The binder, a nanobody, covered a mostly helical surface of a lambda repressor-like DNA-binding protein, where an asparagine, an arginine and a glutamate lay among several small nonpolar patches. All structures and effects on binding described here were predicted by computation, not measured in a laboratory.

Target sequence: MQTLAEIIKEYRSEHNLSLREFSNLCGVSHTYIDKIEKNRDPRNGKAVEPTLDMLEKMSFGLNLTLKELLTKLGKIQPNTQQDDELLKKVNSKEDNEVNELINRLASLDSDDKNAIKKMIDNAYYKAVNTKKE

Starting nanobody: QVQLVEYGGGSVQAGGYLRLSCVASGSTFSNYSFGWYRQAPGKERELVASINNNGYKDYADSVKGRFTISRDNAKNTVYLQMNSLKPEDTAVYYCAAIDYYDPNERYWGQGTQVTVSS

Numbering is sequential along each chain and follows no antibody scheme. At the start, the binder's CDR2 loop met target R20, N24 and G27 to S29, while CDR3 reached target H15 to L17, E21, F60 and K118. Each design was made from the best so far, the incumbent, and compared with it.

The first design made the substitution Y56F in CDR2, where the tyrosine had rested on target G27 and V28 and hydrogen-bonded to the S29 backbone. Predicted binding was better than that of the starting nanobody, and Y56F was kept. In a shifted pose, the ring gave up the hydrogen bond but also reached target N24, suggesting that packing mattered more here than the hydroxyl.

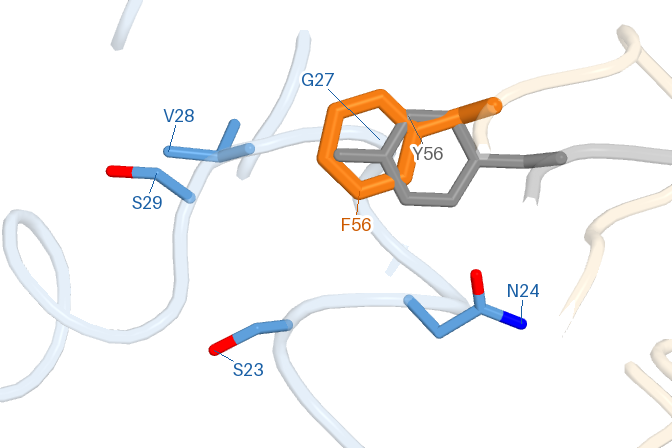
Y56F beside target S23, N24, G27, V28 and S29, with the old side chain gray, the new one orange and target residues blue. Dashes in these pictures mark polar contacts in a single prediction; the description keeps to bonds found in a majority of the models.

S27I/I98L/Y101F altered a CDR1 serine with no stable contact, a CDR3 isoleucine lying against target L17, E21 and L25, and a CDR3 tyrosine grazing target N63. If tested, it would be expected to fall behind the incumbent. No reliable pose emerged to show which substitution was responsible.

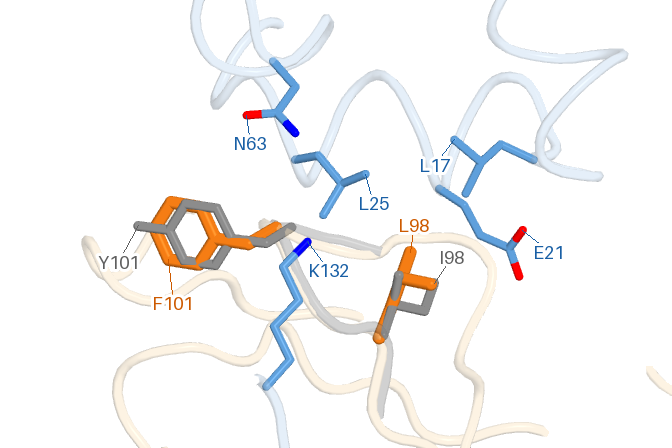
I98L and Y101F overlaid on the earlier pose, near target L17, E21, L25 and N63.

S27Y changed the same CDR1 serine alone. With it applied, modelled binding was roughly maintained, and the incumbent stayed. The tyrosine found no lasting partner either. As the pose shifted, the backbone of binder Y101 bonded to target N63 and binder I98 left target L17, changes that may have offset each other.

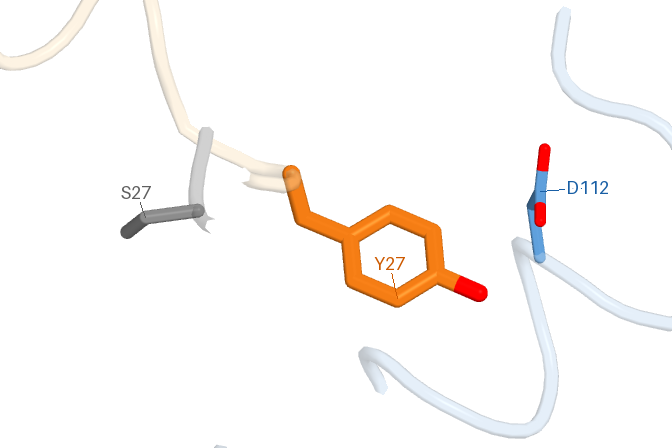
S27Y, shown with target D112.

S33A/S50M/Y101R replaced two serines, in CDR1 and CDR2, that hydrogen-bonded to target N24, along with the tyrosine near target N63. Relative to the incumbent, computed binding improved, and all three were carried forward. Binder M50 lay against target E21, N24 and L25, whereas A33 and R101 made only glancing contact. The pose moved, the backbone at binder positions 50, 52 and 56 bonded to target N24, and framework D61 formed a salt bridge with target R20. Methionine's long, flexible side chain may have encouraged this fit, although its effect was not isolated.

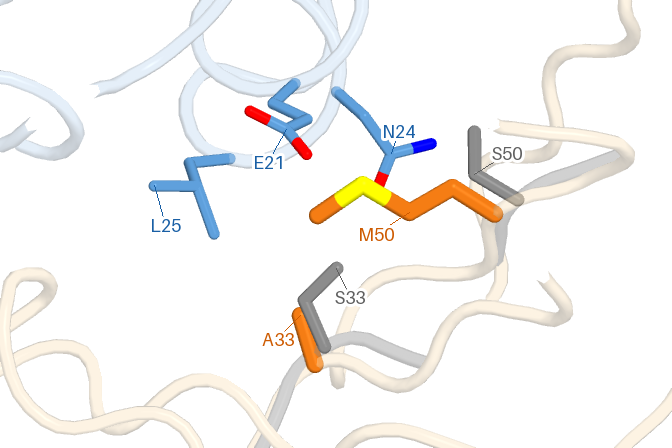
S50M and S33A beside target E21, N24 and L25.

M50S/F56Y/Y100F reverted the two CDR2 residues around target N24 and removed the hydroxyl from a CDR3 ring touching target L25 and F60. With these present, the binder's hold was predicted to loosen. Binder F100 kept both partners, but S50 touched only target N24, Y56 returned to its original contacts, and the D61 salt bridge disappeared. Reduced CDR2 packing was a plausible cause.

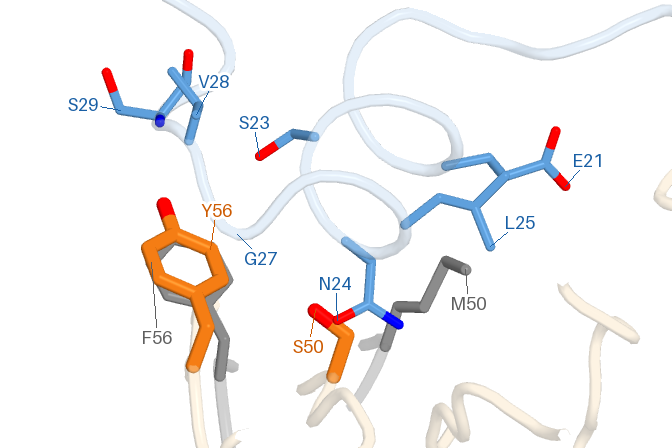
F56Y and M50S with target E21, N24, L25 and G27 to S29.

N52A/D58N/N104H changed three polar residues. In CDR2, N52 had bonded to target N24, and D58 to target R20 and H30; in CDR3, N104 had contacted target E14 to N16. Predicted binding was far worse than the incumbent's. The complex could not be placed with confidence, so the loss of hydrogen bonds and of the D58 salt bridge remained only a possible explanation.

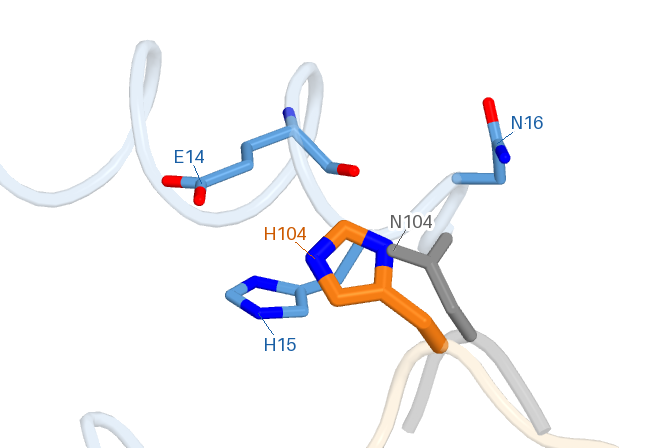
N104H overlaid on the earlier pose, near target E14, H15 and N16.

M50H/N52Y/F56S replaced three CDR2 residues that gripped target N24 through both backbone and side chain. In a test, it would be expected to finish far behind the incumbent. No dependable pose was found, though two new rings and the removal of another could well have disrupted the fit around that asparagine.

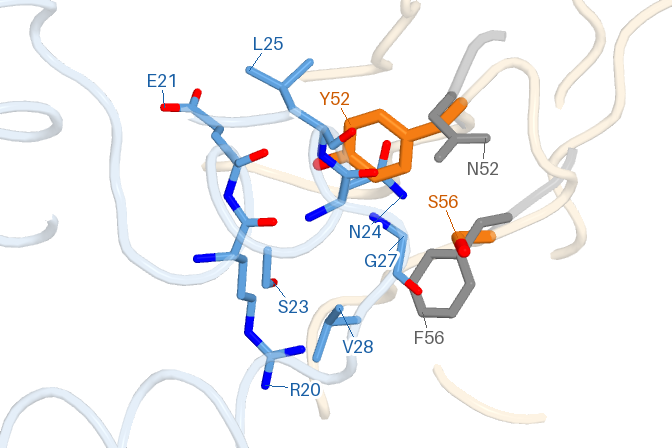
N52Y and F56S overlaid on the earlier pose, around target N24, G27 and V28.

F56N/Y100S/R106P removed the ring on target N24, G27 and V28, the ring on target L25 and F60, and a CDR3 arginine bound to target E21 and the N16 backbone. Modelled binding was greatly reduced. The pose was uncertain, and the cost could not be divided among lost packing, a lost salt bridge and proline's backbone constraint.

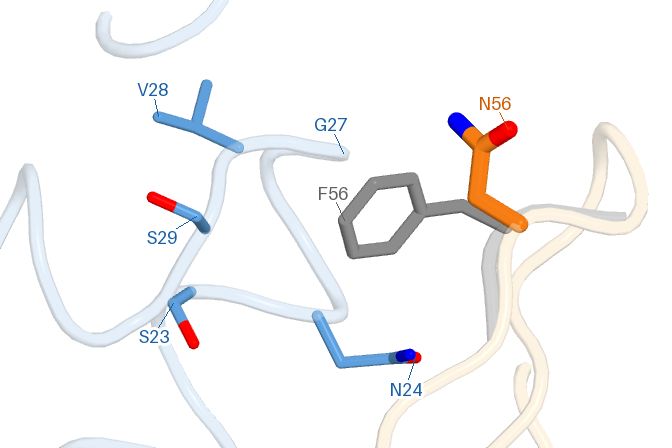
F56N overlaid on the earlier pose, near target N24, G27 and V28.

I98W/Y100L changed two CDR3 residues resting on target L25, the second also on F60. Against the incumbent, computed binding deteriorated sharply. Binder L100 retained both contacts, while W98 lay on target E21 instead of L25. Tryptophan may have been too bulky, but it was not tried alone.

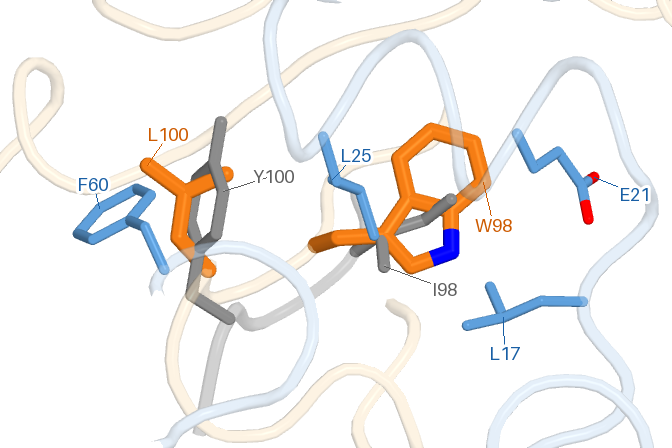
Y100L and I98W beside target L17, E21, L25 and F60.

F56Y/K57R/P103L altered the ring over target G27 and V28, the adjacent lysine that brushed target N24, and a CDR3 proline seated on target H15 and L17. The binder's hold was predicted to loosen greatly. No trustworthy pose was available to explain this, although tyrosine at position 56 had already compared poorly with phenylalanine.

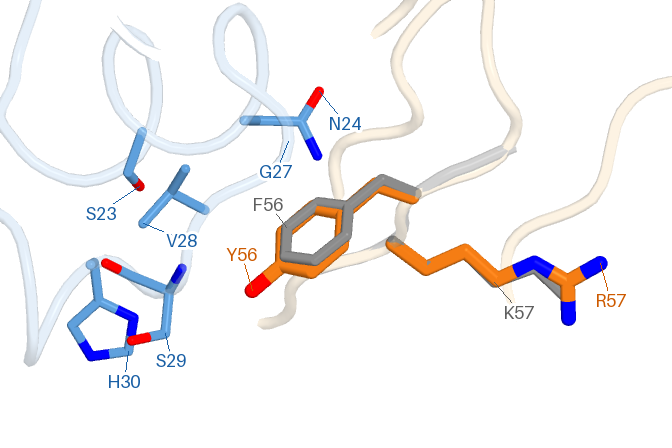
F56Y and K57R overlaid on the earlier pose, near target N24 and G27 to H30.

P103I changed only the proline on target H15 and L17. Predicted binding was worse than the incumbent's. Isoleucine kept both contacts and added target L25, so its packing did not explain the result. Proline's rigidity may have helped to shape the loop.

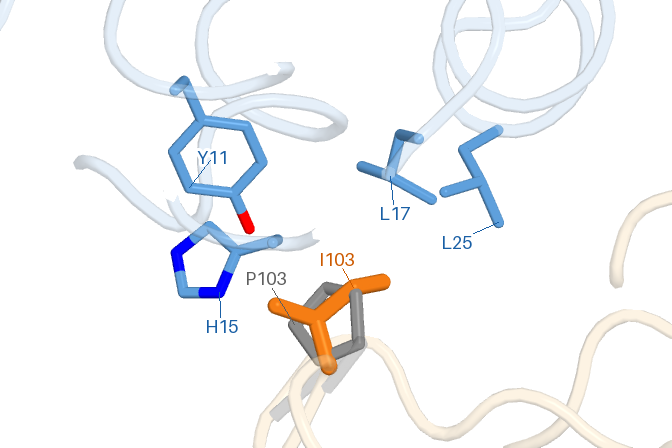
P103I among target Y11, H15, L17 and L25.

Y100I/N104D replaced the tyrosine on target L25 and F60 and the asparagine along target E14 to N16. If tested, it would be expected to come out ahead, and it became the incumbent. Binder I100 touched target F60 and bonded through its backbone to N63, binder D104 hydrogen-bonded to target H15, and binder P103 reached target Y11. A carboxylate is a good partner for histidine, but either substitution could have supplied the gain.

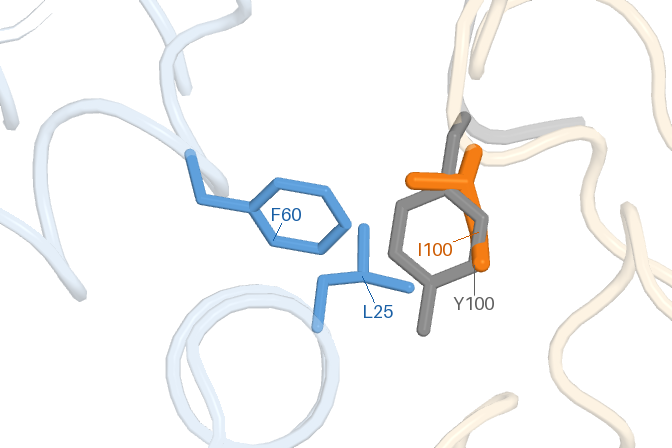
Y100I beside target L25 and F60.

A33N enlarged a CDR1 residue that only skimmed target N24 and L25. With it applied, modelled binding was much reduced. The asparagine made no firmer contact, and binder M50 lost its backbone bond to target N24 and its packing against L25. This position probably had to stay small for the methionine to settle.

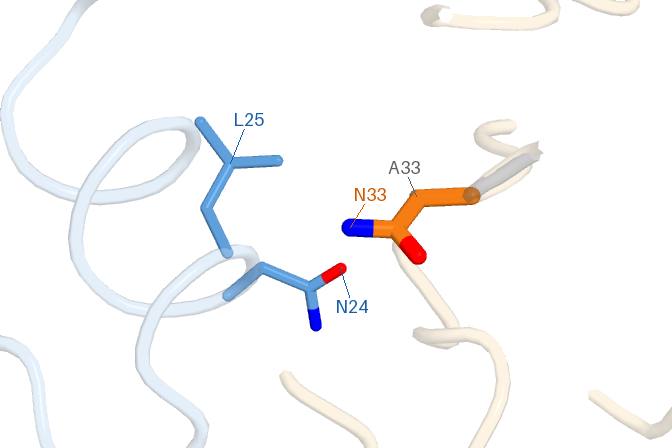
A33N beside target N24 and L25.

F56H put a smaller, polar ring in place of the one on target N24, G27 and V28. Relative to the incumbent, computed binding deteriorated. Histidine kept the first two contacts but lost the valine, consistent with a patch that preferred a nonpolar ring.

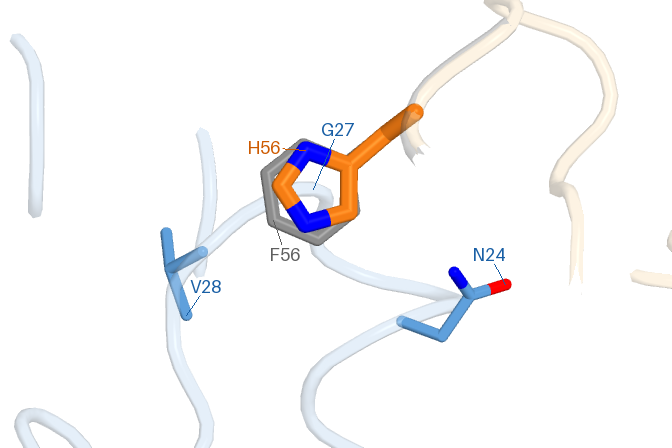
F56H beside target N24, G27 and V28.

K57Y/Y59L/R101H changed the lysine near target N24 and two residues, in CDR2 and CDR3, whose backbones bonded to target R20 and N63 respectively. The binder's hold was predicted to stay about the same, and none was adopted. Both bonds survived, presumably because they did not depend on the side chains.

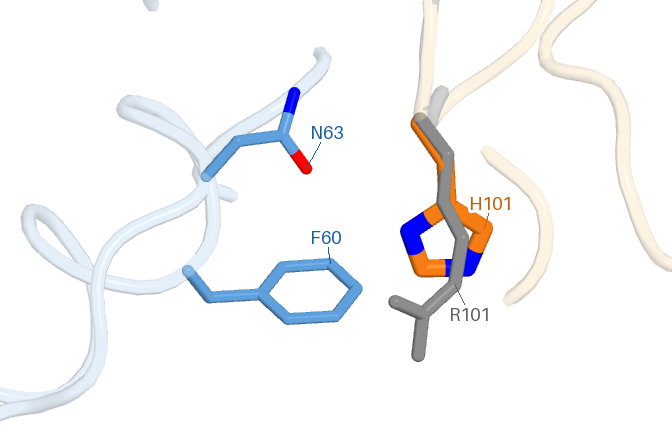
R101H near target F60 and N63.

M50Y/I100T replaced the methionine spanning target E21, N24 and L25 and the isoleucine on target F60. Predicted binding was far poorer than the incumbent's. Binder Y50 touched only target N24, binder T100 met target L25 instead of F60, and binder N52 and F56 lost their backbone bonds to target N24. A rigid ring may have displaced CDR2 while threonine offered less nonpolar surface.

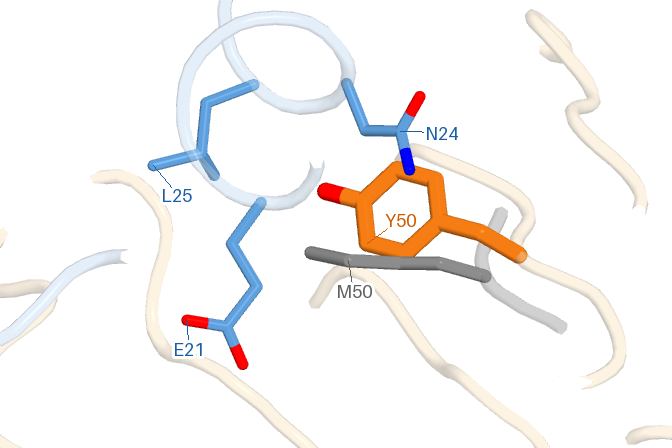
M50Y beside target E21, N24 and L25.

Y59L/D99N/D102K altered the tyrosine whose backbone bonded to target R20 and two CDR3 aspartates, the first without a stable contact and the second grazing target N63. It would be expected to outperform the incumbent in a test, and all three were kept. Binder L59 preserved the backbone bond, and neither N99 nor K102 engaged the target steadily, so the contacts did not explain the gain. The loop's less negative charge may have contributed.

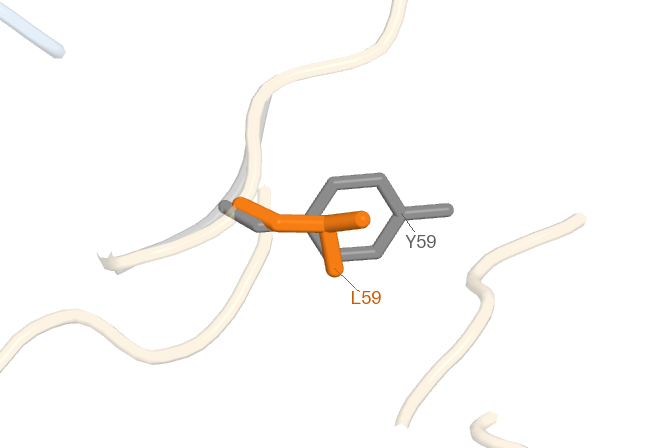
Y59L, with no target residue close enough to be drawn.

This design was the best overall, with predicted binding far better than at the start and a confidently modelled interface. It carried S33A/S50M/Y56F/Y59L/D99N/Y100I/Y101R/D102K/N104D.

Final sequence: QVQLVEYGGGSVQAGGYLRLSCVASGSTFSNYAFGWYRQAPGKERELVAMINNNGFKDLADSVKGRFTISRDNAKNTVYLQMNSLKPEDTAVYYCAAINIRKPDERYWGQGTQVTVSS

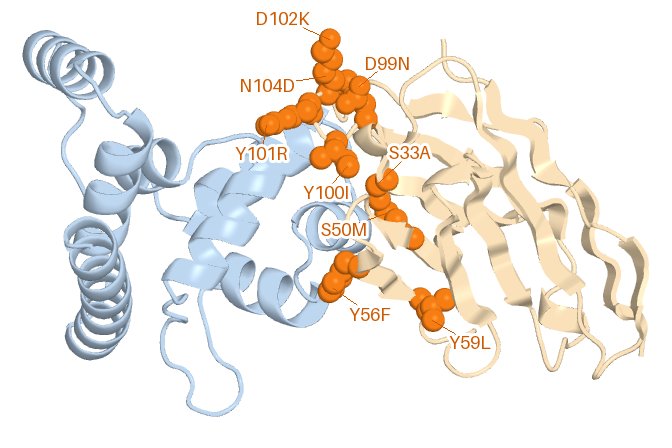
The whole final complex, with the target pale blue, the binder pale orange and side chains that differ from the start as orange spheres.

Taken together, the predictions favored a binder that enclosed target N24 with CDR2, using flexible M50, hydrogen-bonding N52 and nonpolar F56, with a small residue at position 33. Opposite charges flanked this core, binder D58 and D61 meeting target R20, and binder R106 meeting target E21, which also bonded to framework Y37. In CDR3 they favored proline at 103 against target Y11, H15 and L17, and the pairing of isoleucine at 100 on target F60 with aspartate at 104 on target H15. Binder positions 27, 57, 59 and 101 appeared more tolerant. The clearest choices to avoid were asparagine at 33, tyrosine or histidine at 56, and isoleucine at 103. Rings at 50, 52 or 98, small polar residues at 100, and removal of the charge at 58 or 106 were also disfavored, though only ever in combination with other substitutions.